# Fitting a nanobody to the strands and loops of ribosomal protein bL21

How does a binder cover a surface where greasy and polar groups sit side by side? This site on large ribosomal subunit protein bL21, from Planctomycetota, mixes valines and leucines with charged side chains and exposed loop backbone. Burying the hydrocarbon usually pays, but polar groups stripped of water need new partners.

The target, possibly one domain of the protein: MYAVIDDRGHQYKVAQGDRFDVQLMDLADGQDRIEFNRILLVGDTGSAPKVGTPVVAGAKVTAKILERLKGDKITIQKFRRRKNYRRKTGHRQQYLRLEVESITG

The starting nanobody: QVQLVESGGGVVQPGRSLRLSCAASGSTYSLLYEGWYRQAPGKQRELVASILPKFDMPNYADSVKGRFTISRDNSKNTMYLQMNSLKPEDTAVYYCYAKYLYYPSEDDIEGLQYWGQGTQVTVSS

Computed backbone of the complex, before any changes:
Amino acid sequence: MYAVIDDRGHQYKVAQGDRFDVQLMDLADGQDRIEFNRILLVGDTGSAPKVGTPVVAGAKVTAKILERLKGDKITIQKFRRRKNYRRKTGHRQQYLRLEVESITG
Amino acid sequence: QVQLVESGGGVVQPGRSLRLSCAASGSTYSLLYEGWYRQAPGKQRELVASILPKFDMPNYADSVKGRFTISRDNSKNTMYLQMNSLKPEDTAVYYCYAKYLYYPSEDDIEGLQYWGQGTQVTVSS
Repeated sequence: MYAVIDDRGHQYKVAQGDRFDVQLMDLADGQDRIEFNRILLVGDTGSAPKVGTPVVAGAKVTAKILERLKGDKITIQKFRRRKNYRRKTGHRQQYLRLEVESITG
Repeated sequence: QVQLVESGGGVVQPGRSLRLSCAASGSTYSLLYEGWYRQAPGKQRELVASILPKFDMPNYADSVKGRFTISRDNSKNTMYLQMNSLKPEDTAVYYCYAKYLYYPSEDDIEGLQYWGQGTQVTVSS
């Protein structure tokens, strides 16, 4: 059994125990789980999936928060050896690594 | 609007092959799910094969597993069903189906679904 999650315009195909990374979000102190309610599809191998209109009513994915990650993006300034030069600062996108605990659907 | 057009159906002898095509036109929407369904006379429409194109994840009904192959050519926006070792039980009208996502606003999402008109496949001596 698997589900396709829509989280902030990104889709993730997941099954129980799968790990996936999503963009950082605000969490309450001590929060260790996230519920995803925008479930686009729930399926099993060999059978027709439940295809949402746009979401599958009553479907939910609960995931445990494993860790916070930083991305590898760096903005590189020119490779010229001139003084009197401003640097651009890069921004690293931050992620949450999740593990699927349950799929209801 | 999206329009789906099937082709490649026909009458063939058992053991032969056919390839169905489903060409999609007019879409700028995000494709979530597409597949082939079939309906024999007096029976309910049933899944034959499907794919989640973003994840390259095919799925087959048990009755066709190992004989049929679903594929997609993204440059032609066309889905295919290769049907090998055809049996009389495969006789049906075959329909393509596609589900798209559309985001009318930042907090809203819509699912748009389309069916083709169907193409007849007949397997008989």

All structures and binding outcomes here are computed, not measured. Numbering runs sequentially along each chain, with no antibody scheme. Swaps are always in the binder, and each design is made from, and compared with, the best so far: the template.

## The strand face and its neighboring loops

F55H replaces a CDR2 phenylalanine that lies across the target's Val4, Gln11, Tyr12 and Lys13. Following this swap, the binder is predicted to bind less tightly. His55 keeps only Lys13, probably because its smaller, more polar ring covers the patch poorly.

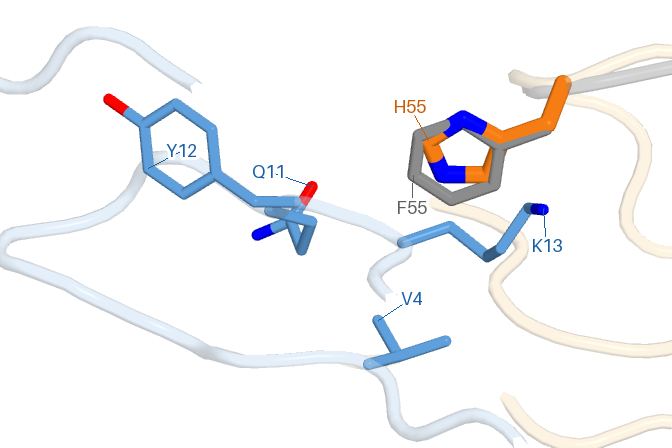
F55H beside the target's Val4, Gln11, Tyr12 and Lys13, with the old side chain gray, the new one orange and target residues blue. Only one of the repeated predictions is pictured each time, with dashes for its possible hydrogen bonds; only those that persist from model to model count as bonds in the text.

L52F/N59S/K99E/Y103F changes residues spread across the site. Leu52 touches the target's Tyr2, Asn59 hydrogen-bonds to the backbone of Gly46 and Ser47, Lys99 to that of Gly52, and Tyr103 to Asp6 and Gln11. The modelled interaction loses a great deal of strength. Phe52 finds Leu41, but all those hydrogen bonds vanish, and the binder's Tyr33 slips off Leu41 and Pro49. The losses plausibly add up.

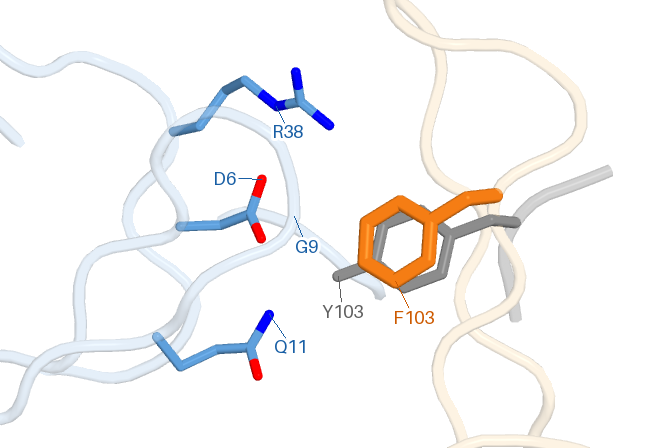
Y103F with the target's Asp6, Gly9, Gln11 and Arg38.

In L32F/E106P/L112Y/Q113E, only CDR1's Leu32 starts with a steady contact, to the target's Leu40. Adding these swaps should make binding tighter. Phe32 spans Val4, Gln11, Leu40 and Leu41, Pro106 grazes Arg8 and Arg38, and Tyr112 and Glu113 make no lasting contact. The binder's Asp107 gains a backbone hydrogen bond to Arg38, while its Lys54 loses a bond to Gln11. The broader ring is an appealing explanation, though no swap is isolated. This design becomes the template.

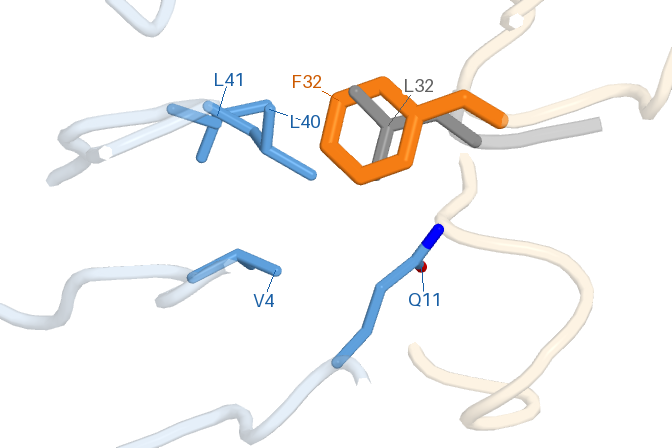
L32F with the target's Val4, Gln11, Leu40 and Leu41.

F32Y/F55Y/Y103R/G111K adds hydroxyls to both phenylalanines on the strands, replaces the hydrogen-bonding Tyr103, and enlarges a glycine that skims the target's Pro54. Incorporating them is expected to reduce affinity sharply. No reliable complex emerges, so contacts cannot tell us why.

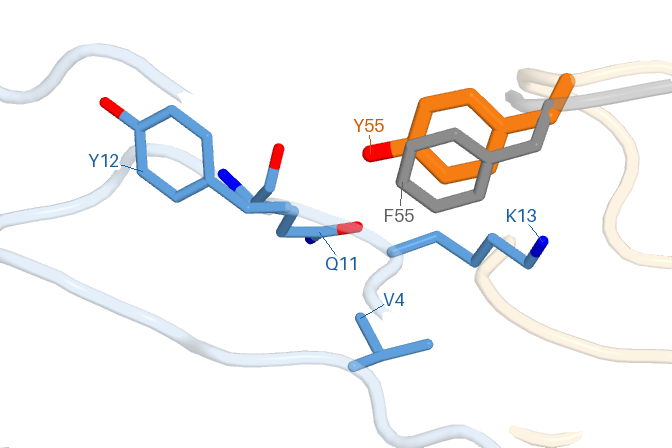
F55Y, laid onto the earlier design's pose, with the target's Val4, Gln11, Tyr12 and Lys13.

F55M/N59R/D107I/E110G alters the ring over the target's Val4, the asparagine bonded to Gly46 and Ser47, the aspartate bonded to Arg38, and a glutamate near Pro54. This binder is predicted to bind much less tightly. Met55 misses Tyr12, Ile107 loses the Arg38 bond, and Arg59 bonds to the backbone of Asp44 and Ser47. Those replacement bonds apparently cannot offset the other changes.

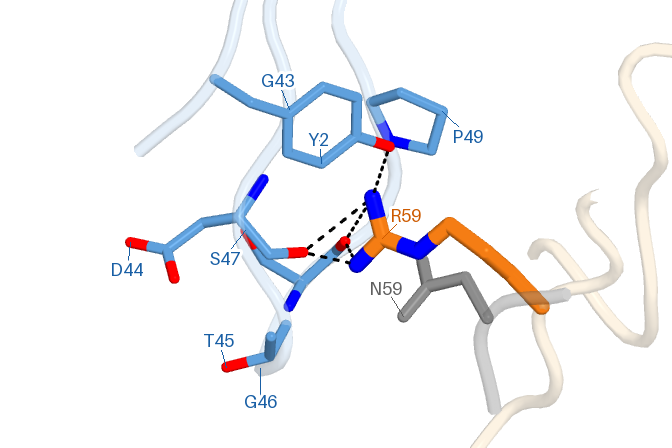
N59R with the target's Tyr2, Gly43, Asp44, Thr45, Gly46, Ser47 and Pro49.

F32G/L52I/F55I/Y103R removes the aromatic rings surrounding the target's Gln11 and reshapes a leucine that now only brushes Tyr2, Val4 and Leu41. The computed interaction is far weaker than the template's. Its binding geometry is uncertain, though losing so much flat surface is a plausible cause.

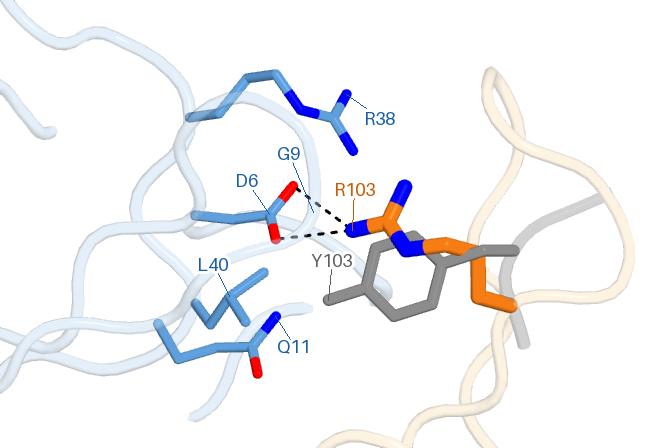
Y103R with the target's Asp6, Gly9, Gln11, Arg38 and Leu40.

## Around the target's Val51

K99V shortens a CDR3 lysine that leans on the target's Val51 and hydrogen-bonds to the Gly52 backbone. Adding it should tighten binding. Val99 gives up that bond but sits against Val51 and Thr53, while the binder's Phe32 reaches Val51 and its Glu113 reaches Thr53. A compact, uncharged side chain probably lets this loop settle closer without the cost of burying a charge. The swap joins the template.

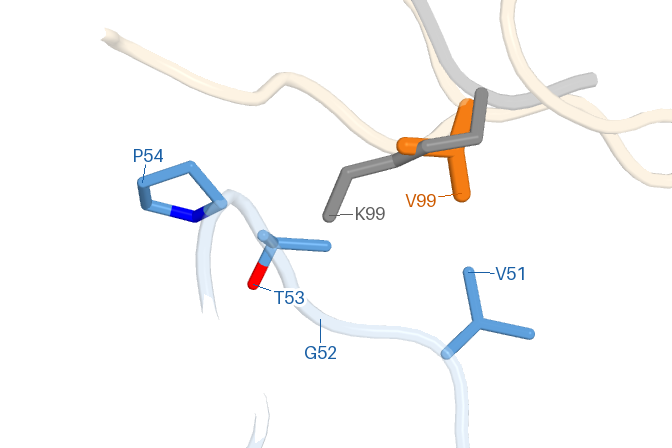
K99V with the target's Val51, Gly52, Thr53 and Pro54.

F32Y/Y33R/K54Y/N59L includes both CDR1 rings, which share the target's Leu41 and Val51, with Tyr33 also covering Pro49. Lys54 grazes Gln11, and Asn59 holds the Gly46 and Ser47 backbone. The prediction is a steep drop in affinity. Tyr32 retains only Leu40, now with a hydrogen bond to its backbone, Arg33 hardly reaches Val51, and Leu59 trades backbone bonds for Pro49. Val99 loses its contacts too, suggesting that the hydrophobic cluster comes apart.

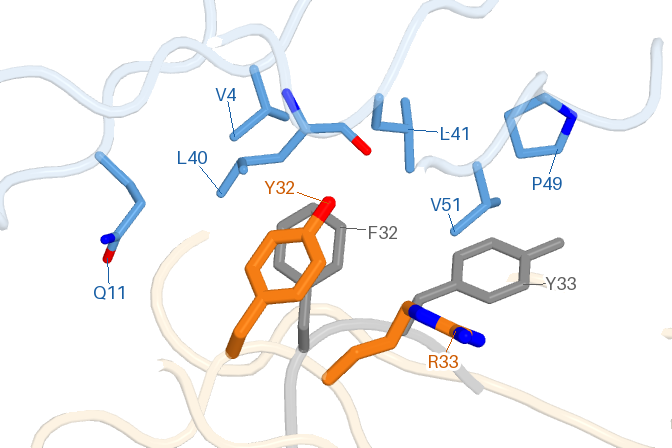
F32Y and Y33R with the target's Val4, Gln11, Leu40, Leu41, Pro49 and Val51.

F32D/V99I/Y103F/G111N changes the ring and the valine that meet at the target's Val51, the tyrosine bonded to Asp6 and Gln11, and the glycine beside Thr53 and Pro54. This binder is expected to bind far less tightly. The model cannot place it with confidence. Aspartate among leucines and valines is a suspect, but so is the missing hydroxyl.

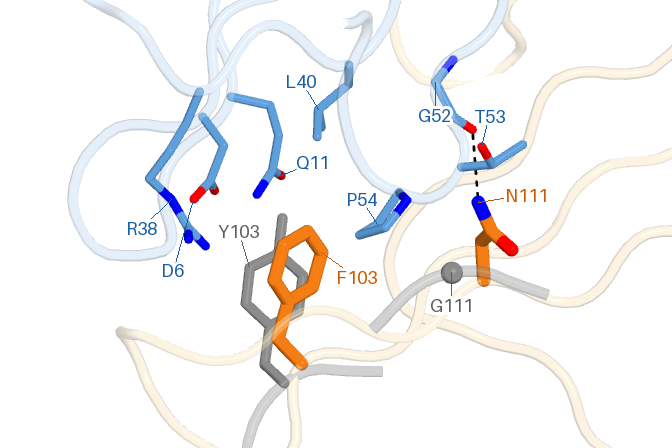
Y103F and G111N with the target's Asp6, Gln11, Arg38, Leu40, Gly52, Thr53 and Pro54.

## The rim near Tyr2 and Gly9

M57Q replaces a CDR2 methionine resting on the target's Tyr2 and Lys13. The modelled interaction keeps about the same strength. Gln57 holds on to Lys13 alone, so the Tyr2 contact seems to matter little. The template keeps methionine.

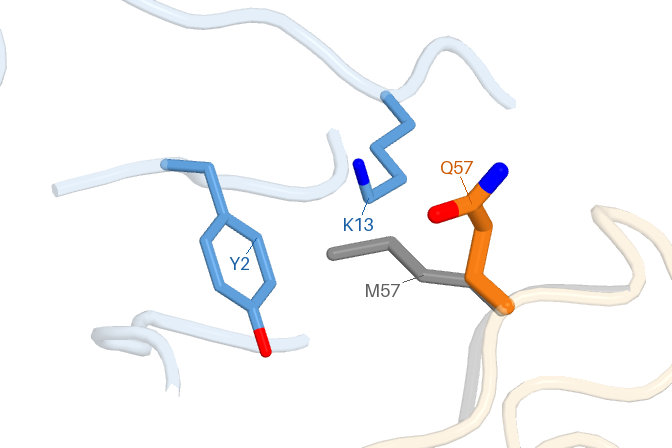
M57Q with the target's Tyr2 and Lys13.

P106H changes a proline whose backbone, in the current template, hydrogen-bonds to that of the target's Gly9. It should make little difference to binding. His106 merely brushes Arg8 and Gly9, suggesting that this peripheral bond is dispensable. Proline stays.

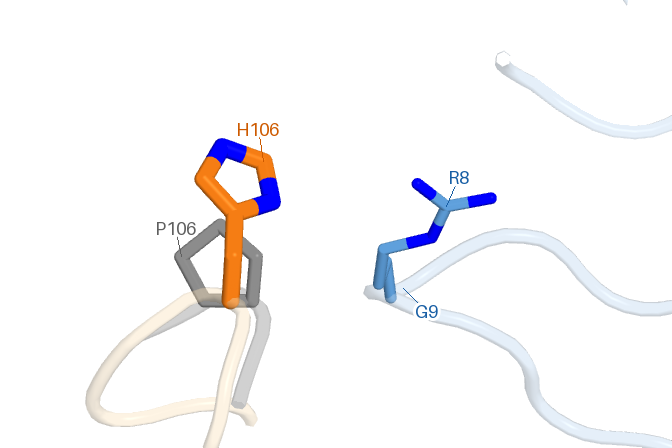
P106H with the target's Arg8 and Gly9.

## The patches on either side of Val4

F32K puts a flexible, charged chain in place of the ring touching the target's Val4, Gln11, Leu40, Leu41 and Val51. Incorporating it is predicted to reduce affinity. Lys32 hydrogen-bonds to the backbone of Leu40, Gly52 and Pro54, but its close packing shrinks to Leu40. Here, new hydrogen bonds appear to be a poor trade for hydrophobic coverage.

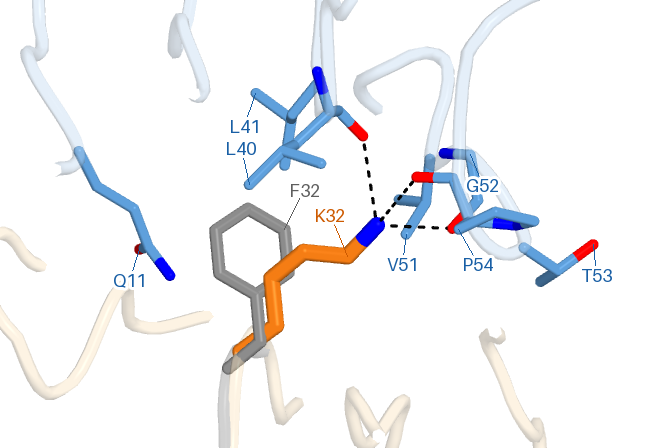
F32K with the target's Gln11, Leu40, Leu41, Val51, Gly52, Thr53 and Pro54.

F55W/V99A/Y103R/G111S revisits the ring over the target's Val4 and Tyr12, the valine on Val51 and Thr53, the tyrosine bonded to Asp6 and Gln11, and the glycine near Pro54. This binder is expected to bind about as tightly as the template, which stays. Trp55 covers the same patch as phenylalanine. Arg103 forms a salt bridge with Asp6 but approaches the like-charged Arg38. Ala99 nearly loses Val51, while Ser111 settles against Thr53 and Pro54. Gains and losses may cancel, and Y103R evidently need not wreck the modelled complex.

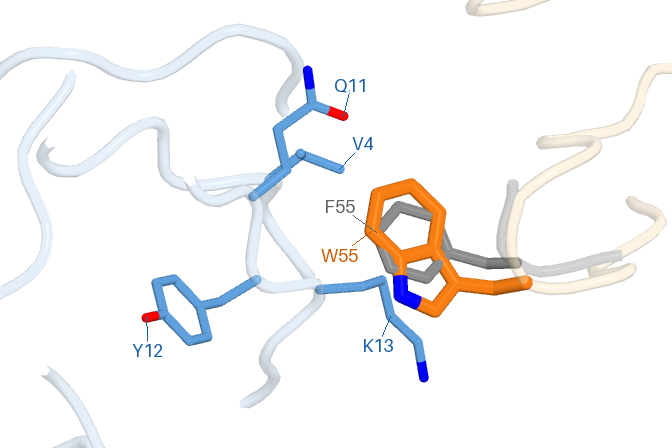
F55W with the target's Val4, Gln11, Tyr12 and Lys13.

Y33G deletes the side chain lying over the target's Leu41, Pro49 and Val51. The computed interaction loses much of its strength. Gly33 has no steady contact, the binder's Phe32 lets go of Gln11 and Val51, and its Asn59 loses the Gly46 bond. The tyrosine probably both covers a greasy patch and braces its neighbors.

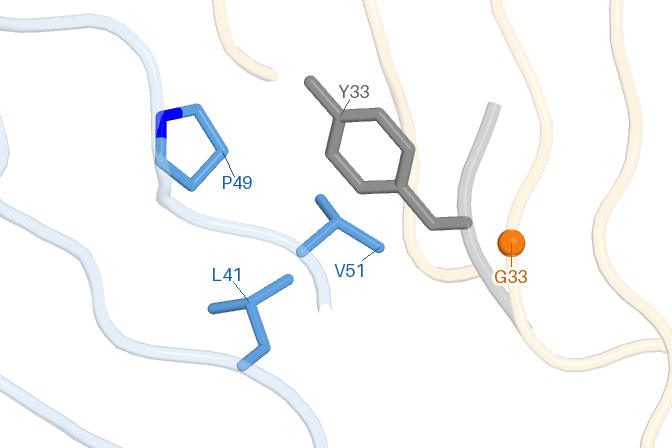
Y33G with the target's Leu41, Pro49 and Val51.

Y33A/F55Y/P106E/E110L changes that same tyrosine, the ring over the target's Val4, the proline at Gly9 and the glutamate near Pro54. Adding these swaps should make binding far weaker. There is no trustworthy structure to inspect, but Y33G suggests that losing the tyrosine ring could be enough.

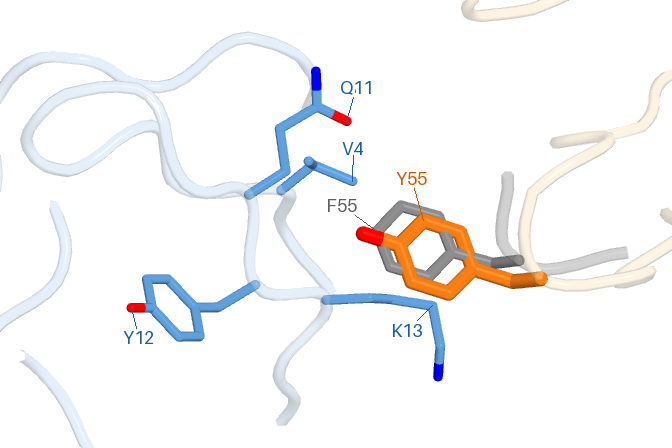
F55Y with the target's Val4, Gln11, Tyr12 and Lys13.

F55L offers a branched hydrocarbon in place of the ring on the target's Val4, Gln11, Tyr12 and Lys13. The swap lowers predicted affinity. Leu55 reaches only Val4. Taken with histidine and tryptophan, this suggests that the patch needs breadth as well as hydrophobicity.

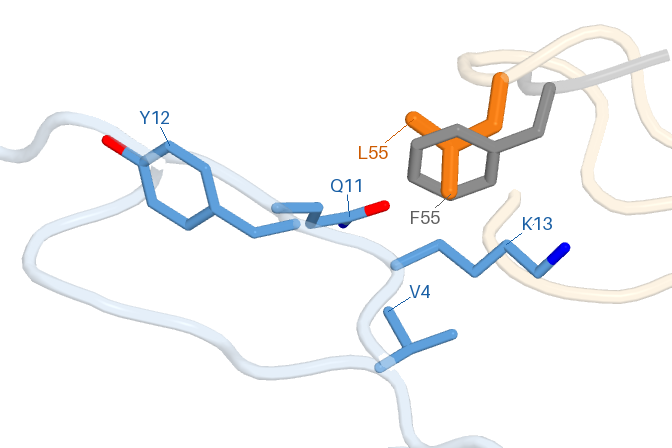
F55L with the target's Val4, Gln11, Tyr12 and Lys13.

## What this target wants

The best design carries L32F/K99V/E106P/L112Y/Q113E. Its interface is confidently modelled, and it is predicted to bind far better than the starting nanobody.

Its sequence: QVQLVESGGGVVQPGRSLRLSCAASGSTYSLFYEGWYRQAPGKQRELVASILPKFDMPNYADSVKGRFTISRDNSKNTMYLQMNSLKPEDTAVYYCYAVYLYYPSPDDIEGYEYWGQGTQVTVSS

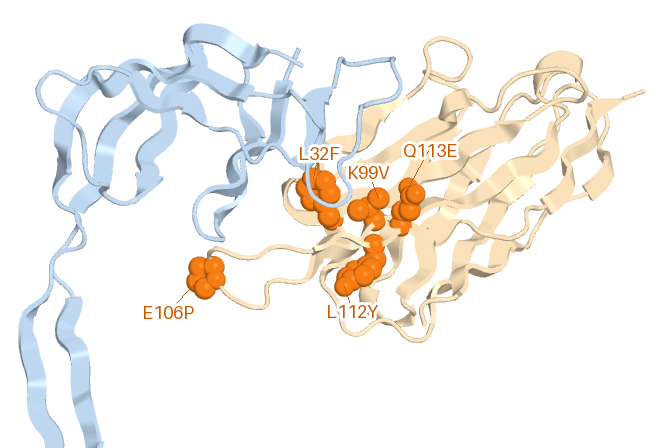
The whole final complex, with the target pale blue, the binder pale orange and side chains that differ from the start as orange spheres.

The predictions favor broad aromatic side chains at binder positions 32, 33 and 55. Phe32 bridges the target's Val4, Leu40, Leu41 and Val51, Tyr33 covers Leu41, Pro49 and Val51, and Phe55 spans Val4 and Gln11 through Lys13. Tryptophan may also serve at 55. At 99, compact valine is favored over lysine beside the target's Val51 and Thr53.

Around that core, the modelled interface uses Asn59 to hold the target's Gly46 and Ser47 backbone, and Tyr103 to bond with Asp6 and Gln11, though neither is tested alone. Binder positions 57 and 106 look more forgiving.

The predictions argue against removing the ring at 33, shrinking the one at 55, or putting a charge at 32, even when that brings extra hydrogen bonds.